User: What surface of the target does this minibinder cover? The target is a TraY domain-containing protein from Oscillospiraceae.

Target sequence: MKQTYSIPVRLSDELMRKLLYVSEAEGRTPNNQFTFMLRNNIQYFEKVHGKISPATLAKYDLTPYAAPAETEPKQSETEEPHQ

Starting binder: MKIVELTVTIPADDSPEDPALLVAAALASKALAGELDDSMSEEELLIGRSMAEGFVNNLLERVKKLTGEDNQ

Backbone model:
């Protein structure tokens, strides 16, 4: 069973436009571009400052961010638009 | 001045990187929105600032490379 987490990230429209531009040029979705760059930042941070502590990780309970994995069925063809 | 929202979807498995990515994304979002405050731990403030600054700097550098607007 595969689960995903969804996090709203707030950024200025100028930054968002730059992210979109770079994402297209580098062949990634904006979502993937953000996480790609963030993973690199995490690796650097942990190399310099050490692993993020379990106490800090525990403050960020994953449950509120968990996407409804199987309970989000998109009714792509079960819908009967007889109207 | 205008704030927009990007929903970042993180695939989860049993990897230890998934919790770190979640924490980094949440704290980076707070930092980018100006929402870091003194109630947060020193580690949380450090993470938020580092991720936001690193993201912005990296993004701007990539834009410069793509547009060729650095003064080389």
């Amino acid at each position: 069973m595969k689960q995903t987490y969804s996090i709203p990230v707030r950024l200025s429209d100028e930054l968002m436009r730059k992210l979109l531009y770079v994402s297209e040029a580098e062949g990634r979705t904006p979502n993937n571009q953000f996480t790609f760059m963030l993973r690199n930042n995490i690796q650097y941070f942990e190399k310099v400052h050490g692993k993020i502590s379990p106490a800090t990780l525990a403050k960020y309970d994953l449950t509120p961010y968990a996407a409804p994995a199987e309970t989000e069925p998109k009714q792509s063809e079960t819908e009967e638009p007889h109207q | 001045m205008k704030i927009v929202e990007l929903t970042v979807t993180i695939p989860a498995d049993d990897s230890p990187e998934d919790p770190a990515l979640l924490v980094a994304a949440a704290l980076a979002s707070k930092a980018l929105a100006g929402e870091l405050d003194d109630s947060m731990s020193e580690e949380e403030l450090l993470i938020g600032r580092s991720m936001a600054e690193g993201f912005v700097n990296n993004l701007l550098e990539r834009v410069k490379k793509l547009t060729g607007e650095d003064n080389q």

Expert: It covers an exposed strand and the largely hydrophobic helical surface beside it. The binder's strand pairs with the target's from Gln3 to Leu11. Its first helix lies against target Ile7, Leu38, Ile42 and Tyr60, while its second runs from target Phe45 across Met37 to Tyr21. All structures and binding effects here are computed from a model's assessment of the interface, not measured.

User: What happens with binder leucine 21 to glutamine and leucine 22 to arginine?

Expert: Predicted affinity is about the same, so the start remains the parent sequence, the best design so far. Gln21 keeps target Ile42 but loses Leu38 and Arg39. Arg22 exchanges target Ile7, Leu62 and Tyr65 for contact with Tyr5 and a salt bridge to Asp61, which may offset the lost packing.

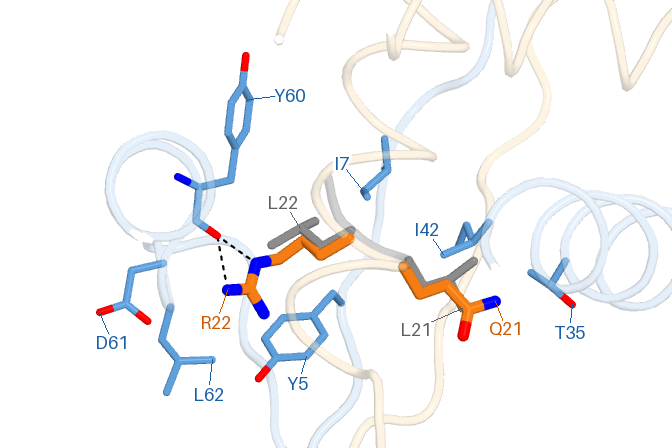
Binder leucine 21 to glutamine and leucine 22 to arginine, with old side chains gray, new ones orange, and target residues including Tyr5, Ile42 and Asp61 blue. Each close-up shows one of several predicted models, with close polar atoms joined by dashes; the text follows the consensus of the predictions, so the two can differ.

User: How about methionine 1 to serine with alanine 33 to methionine?

Expert: This candidate is predicted to bind more tightly and becomes the parent sequence. Met33 keeps alanine's contact with target Arg10 and extends to Leu11, a suitable partner for a flexible, nonpolar side chain. Ser1 grazes target Ser12 and Asp13, whereas methionine had no stable contact, and binder Lys2 gains a hydrogen bond to that aspartate. Either mutation could be responsible.

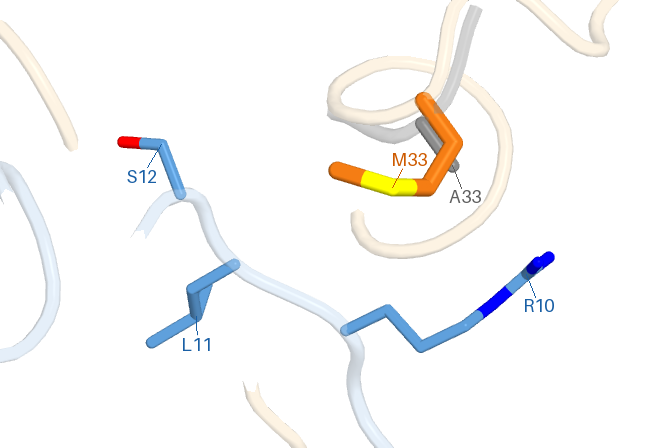
Binder alanine 33 to methionine, beside target Arg10, Leu11 and Ser12.

User: What do valine 4 to glutamate and alanine 24 to leucine do?

Expert: Computed binding goes down, and neither is kept. Glu4 preserves the backbone pairing with target Leu11 but brings a negative charge near target Asp13. Leu24 still touches target Ile42 while trading Leu38 for Ile52. Charge repulsion and crowding are both plausible causes.

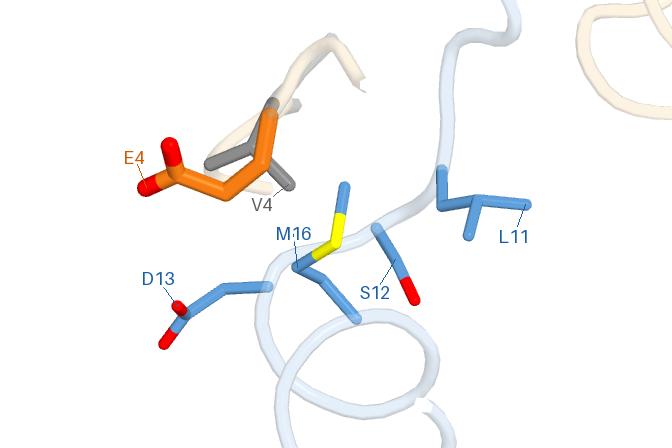
Binder valine 4 to glutamate, near target Leu11, Asp13 and Met16.

User: And methionine 33 to leucine with isoleucine 47 to valine?

Expert: Predicted binding holds level, so the parent sequence stays. Leu33 touches target Arg10 and Leu11 as methionine does, and Val47 retains target Phe45 and Ile52. Both sites seem to accept a similar hydrophobic residue.

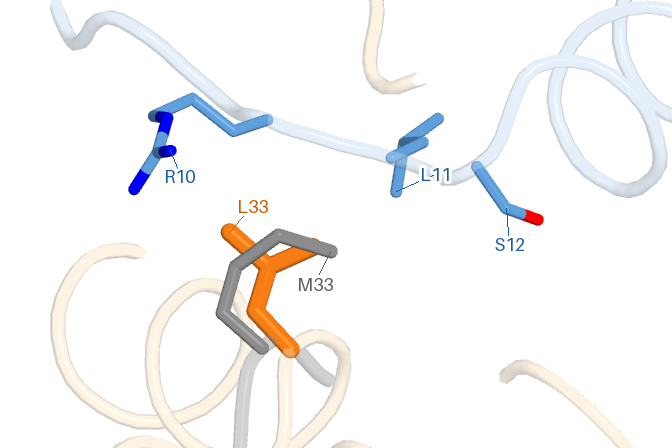
Binder methionine 33 to leucine, with target Arg10, Leu11 and Ser12.

User: What about lysine 2 to arginine and serine 29 to alanine?

Expert: There is little change in predicted affinity, and the pair is set aside. Arg2 maintains the backbone hydrogen bond with target Asp13, which needs no particular side chain. Ala29 still rests on target Val9 but lacks the hydroxyl that bonds to the target's Arg10 backbone, suggesting that bond is dispensable here.

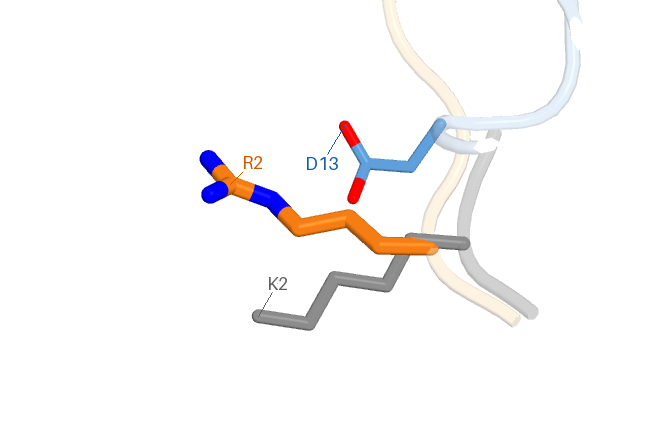
Binder lysine 2 to arginine, beside target Asp13.

User: How does valine 8 to serine fare with alanine 12 to tryptophan?

Expert: The candidate is predicted to bind more weakly and is dropped. Both positions keep their backbone pairing. Ser8 gains a hydrogen bond to target Thr35 but loses Val9, while Trp12 adds contact with target Leu62. A hydroxyl may suit the nonpolar patch at target Val9 and Phe34 poorly, or tryptophan may be too bulky.

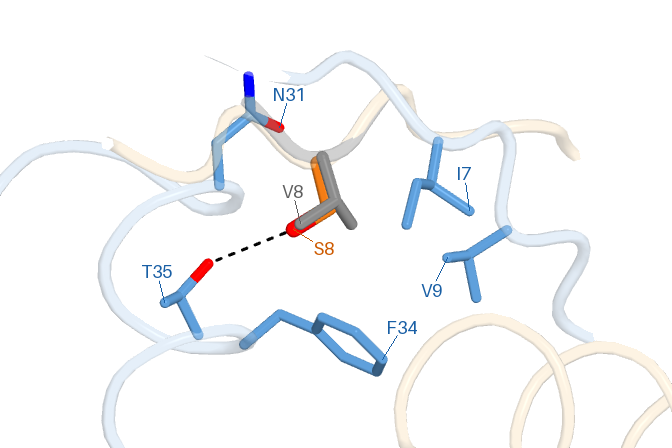
Binder valine 8 to serine, among target Ile7, Val9, Phe34 and Thr35.

User: What follows from methionine 33 to alanine and leucine 60 to aspartate?

Expert: Computed binding is essentially unchanged, and the parent sequence stands. Ala33 loses target Leu11, while Asp60 replaces packing against target Lys18 with a salt bridge to it. That bridge may compensate, or binder Met33 may contribute little by itself.

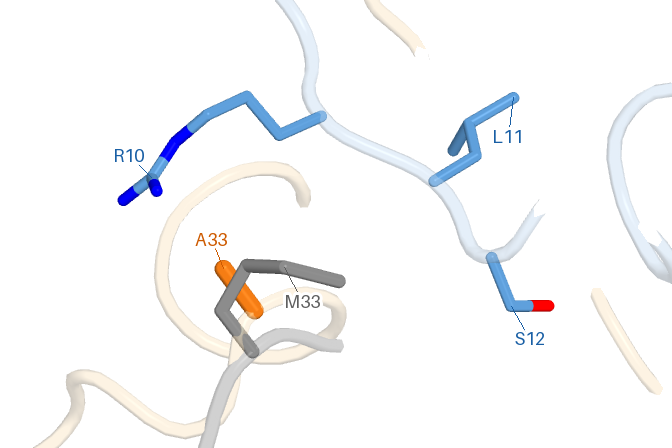
Binder methionine 33 to alanine, near target Arg10, Leu11 and Ser12.

User: And threonine 9 to leucine with glutamate 43 to threonine?

Expert: Predicted affinity stays similar, so neither carries forward. Leu9 keeps target Thr4 and adds Ser6. The shorter Thr43 gives up glutamate's hydrogen bonds to target Ser53 and Thr56, and binder Glu44 loses its salt bridge to target Lys59. These polar links may be worth little, or the added packing may balance their loss.

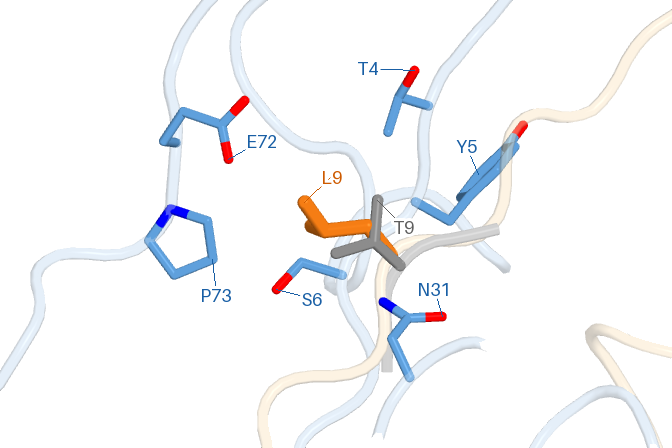
Binder threonine 9 to leucine, with target Thr4, Tyr5, Ser6 and Asn31.

User: What about valine 4 to phenylalanine and valine 23 to asparagine?

Expert: The pair is predicted to diminish binding and is not retained. Phe4 still meets target Asp13 and Met16, and Asn23 target Leu57 and Tyr60, so their own contacts do not explain it. Nearby, binder Lys2 loses some contact with target Asp13, and binder Met33 loses target Leu11. The ring may disturb its neighbors, or burying a polar amide may be costly.

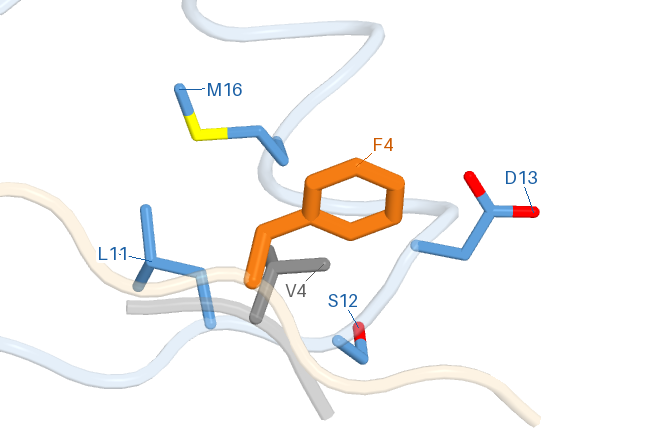
Binder valine 4 to phenylalanine, beside target Leu11, Asp13 and Met16.

User: How do glutamate 5 to histidine and alanine 24 to arginine compare with the parent sequence?

Expert: Predicted affinity is lower, so both are discarded. His5 shifts from target Pro8 to Arg10. Arg24 forms a salt bridge with target Glu46 but leaves Leu38, and binder Leu21 loses target Ile42. A long side chain may upset the close fit of the helix, though the histidine could also contribute.

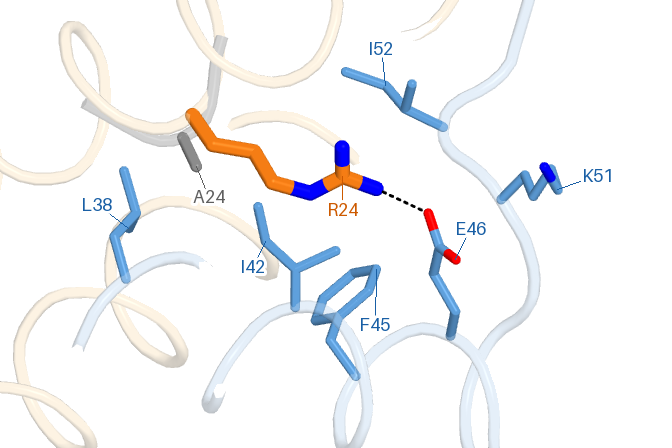
Binder alanine 24 to arginine, among target Leu38, Ile42, Phe45 and Glu46.

User: What do lysine 2 to serine and valine 63 to isoleucine do?

Expert: This candidate is predicted to bind about as well as the parent sequence, which stays. Ser2 preserves the backbone pairing with target Asp13. Ile63 reaches beyond target Lys18 to Tyr21 and Val22, but binder Arg62 loses target Met37, so the packing may simply be redistributed.

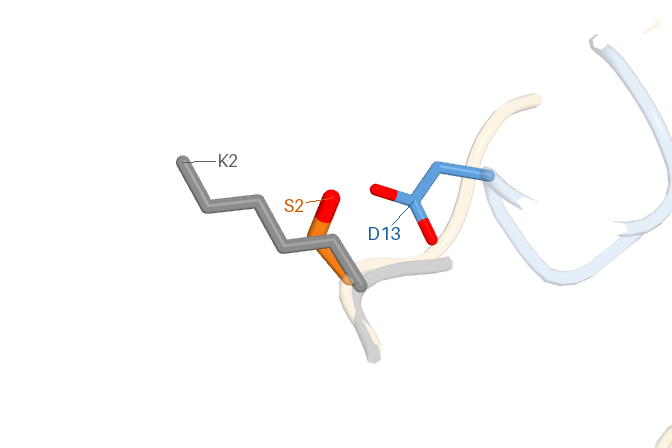
Binder lysine 2 to serine, next to target Asp13.

User: And alanine 24 to tyrosine with leucine 59 to tryptophan?

Expert: It is predicted to bind worse, and neither mutation is kept. Tyr24 adds target Phe45, Ile52 and a hydrogen bond to Glu46, but loses Leu38. Trp59 holds target Leu15, Leu19 and Met37 while losing Lys18 and Val22. Either ring may be too large for its site.

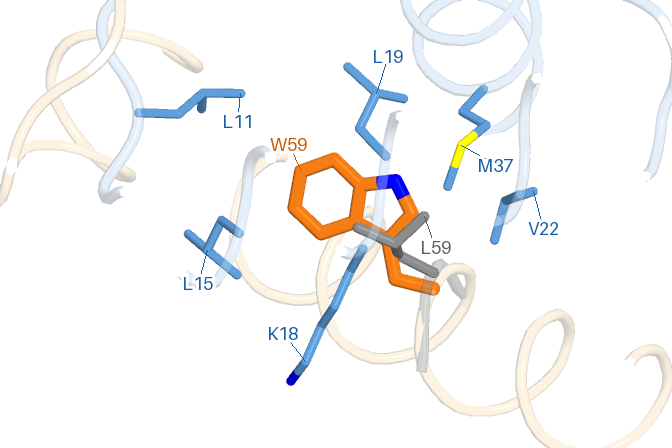
Binder leucine 59 to tryptophan, among target Leu15, Lys18, Leu19, Val22 and Met37.

User: What happens with proline 19 to arginine and alanine 26 to isoleucine?

Expert: Predicted affinity is much higher, and this becomes the parent sequence. Where alanine touches only target Tyr60, Ile26 also reaches Ile7 and Tyr65, plausibly filling a hydrophobic gap. Arg19, like proline, only brushes the target, but replacing proline may alter the start of the helix. Binder Pro11 now touches target Lys2, and binder Asp18 forms a salt bridge with that lysine. The gain belongs to the two mutations together.

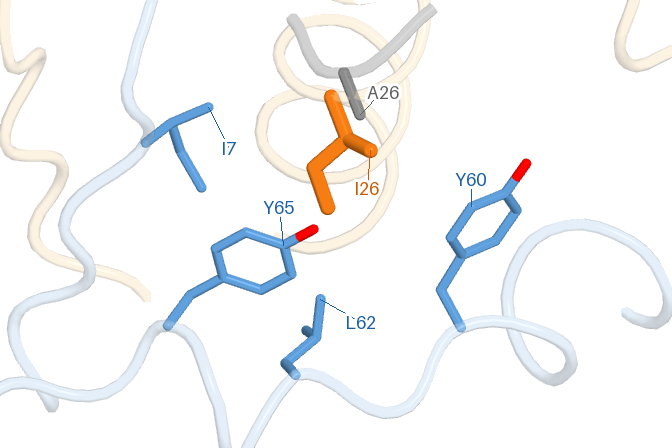
Binder alanine 26 to isoleucine, with target Ile7, Tyr60, Leu62 and Tyr65.

User: How about alanine 12 to tryptophan and methionine 33 to tyrosine?

Expert: Computed binding goes down sharply, so the parent sequence stays. Trp12 again adds target Leu62. Tyr33 hydrogen-bonds to target Arg10 but loses Leu11, and binder strand residues lose contacts with target Arg10, Pro30 and Asn31. Both candidates carrying Trp12 fare worse, which suggests it strains the strand's fit, although it never appears alone.

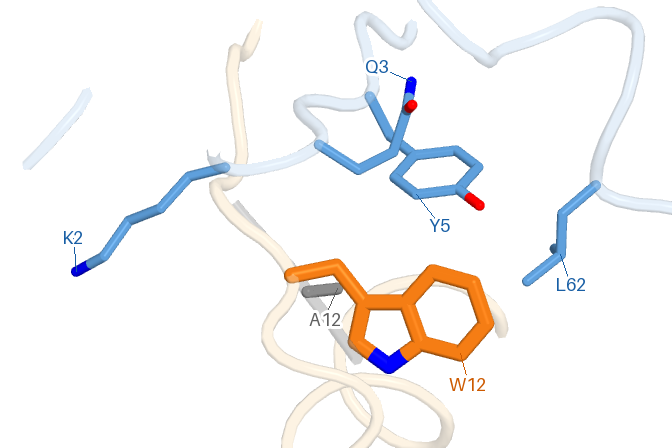
Binder alanine 12 to tryptophan, near target Lys2, Gln3, Tyr5 and Leu62.

User: What about threonine 7 to isoleucine with alanine 24 to serine?

Expert: Predicted binding barely moves, and the pair is not adopted. Ile7 keeps target Ser6, adds Pro8 and hydrogen-bonds through its backbone to Asn31. Ser24 retains both target Leu38 and Ile42, whereas leucine, arginine and tyrosine each lose Leu38. Small size therefore seems more important there than strict hydrophobicity.

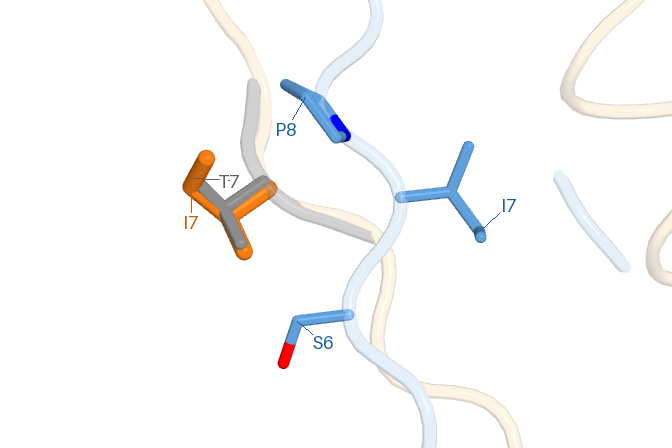
Binder threonine 7 to isoleucine, alongside target Ser6, Ile7 and Pro8.

User: And isoleucine 26 to tyrosine with glutamate 44 to glutamine?

Expert: The candidate is predicted to bind more weakly and is set aside. Tyr26 keeps target Tyr60 and Tyr65 but trades Ile7 for Leu62. Neutral Gln44 loses the salt bridge to target Lys59 and the hydrogen bond to Tyr60. The cost could lie in the lost contact with the target's strand, the lost polar bonds, or both.

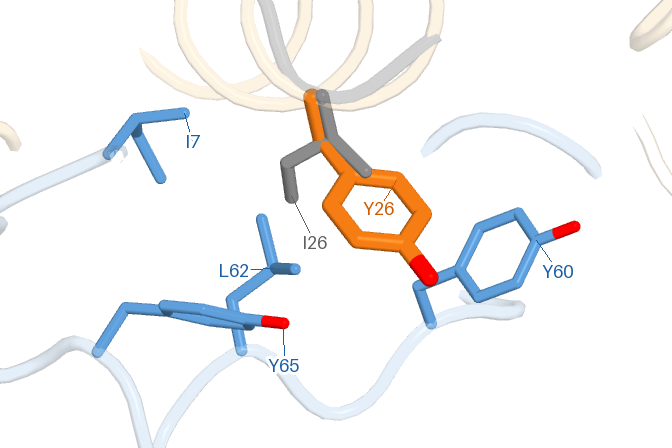
Binder isoleucine 26 to tyrosine, among target Ile7, Tyr60, Leu62 and Tyr65.

User: Which candidate is best overall?

Expert: It combines methionine 1 to serine, proline 19 to arginine, alanine 26 to isoleucine and alanine 33 to methionine, and is predicted to bind far more tightly than the start.

Its sequence: SKIVELTVTIPADDSPEDRALLVAAILASKALMGELDDSMSEEELLIGRSMAEGFVNNLLERVKKLTGEDNQ

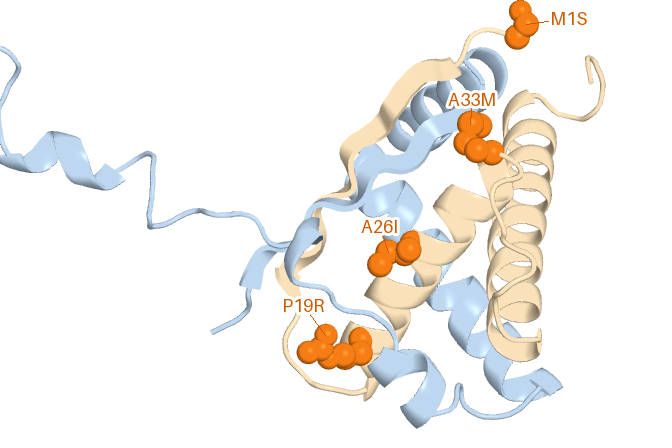
The whole final complex, with the target pale blue, the binder pale orange and side chains that differ from the start as orange spheres.

User: What does this target want from a binder?

Expert: The predictions favor a strand that pairs with the target's backbone through binder positions 2, 4, 6, 8, 10 and 12, with compact nonpolar side chains at 4, 8 and 12. Position 2 accepts varied side chains.

On the binder's first helix, they favor valine at 23, a small residue at 24 facing target Leu38 and Ile42, and a branched hydrophobic residue at 26 spanning target Ile7, Tyr60 and Tyr65, together with arginine at binder position 19. Methionine or leucine at 33 reaches target Leu11. On the second helix, binder Met51, Phe55 and Leu59 cover the modelled hydrophobic surface, though the first two are never varied.

Because the mutations come in pairs, the cautions are inferences: avoid bulk at binder positions 4, 12 and 24, large rings at 26, 33 and 59, polar residues at 8 and 23, and negative charge beside target Asp13. An added salt bridge or hydrogen bond does not reliably raise predicted affinity. The predictions favor extending hydrophobic contact where there is room while keeping close-fitting positions small.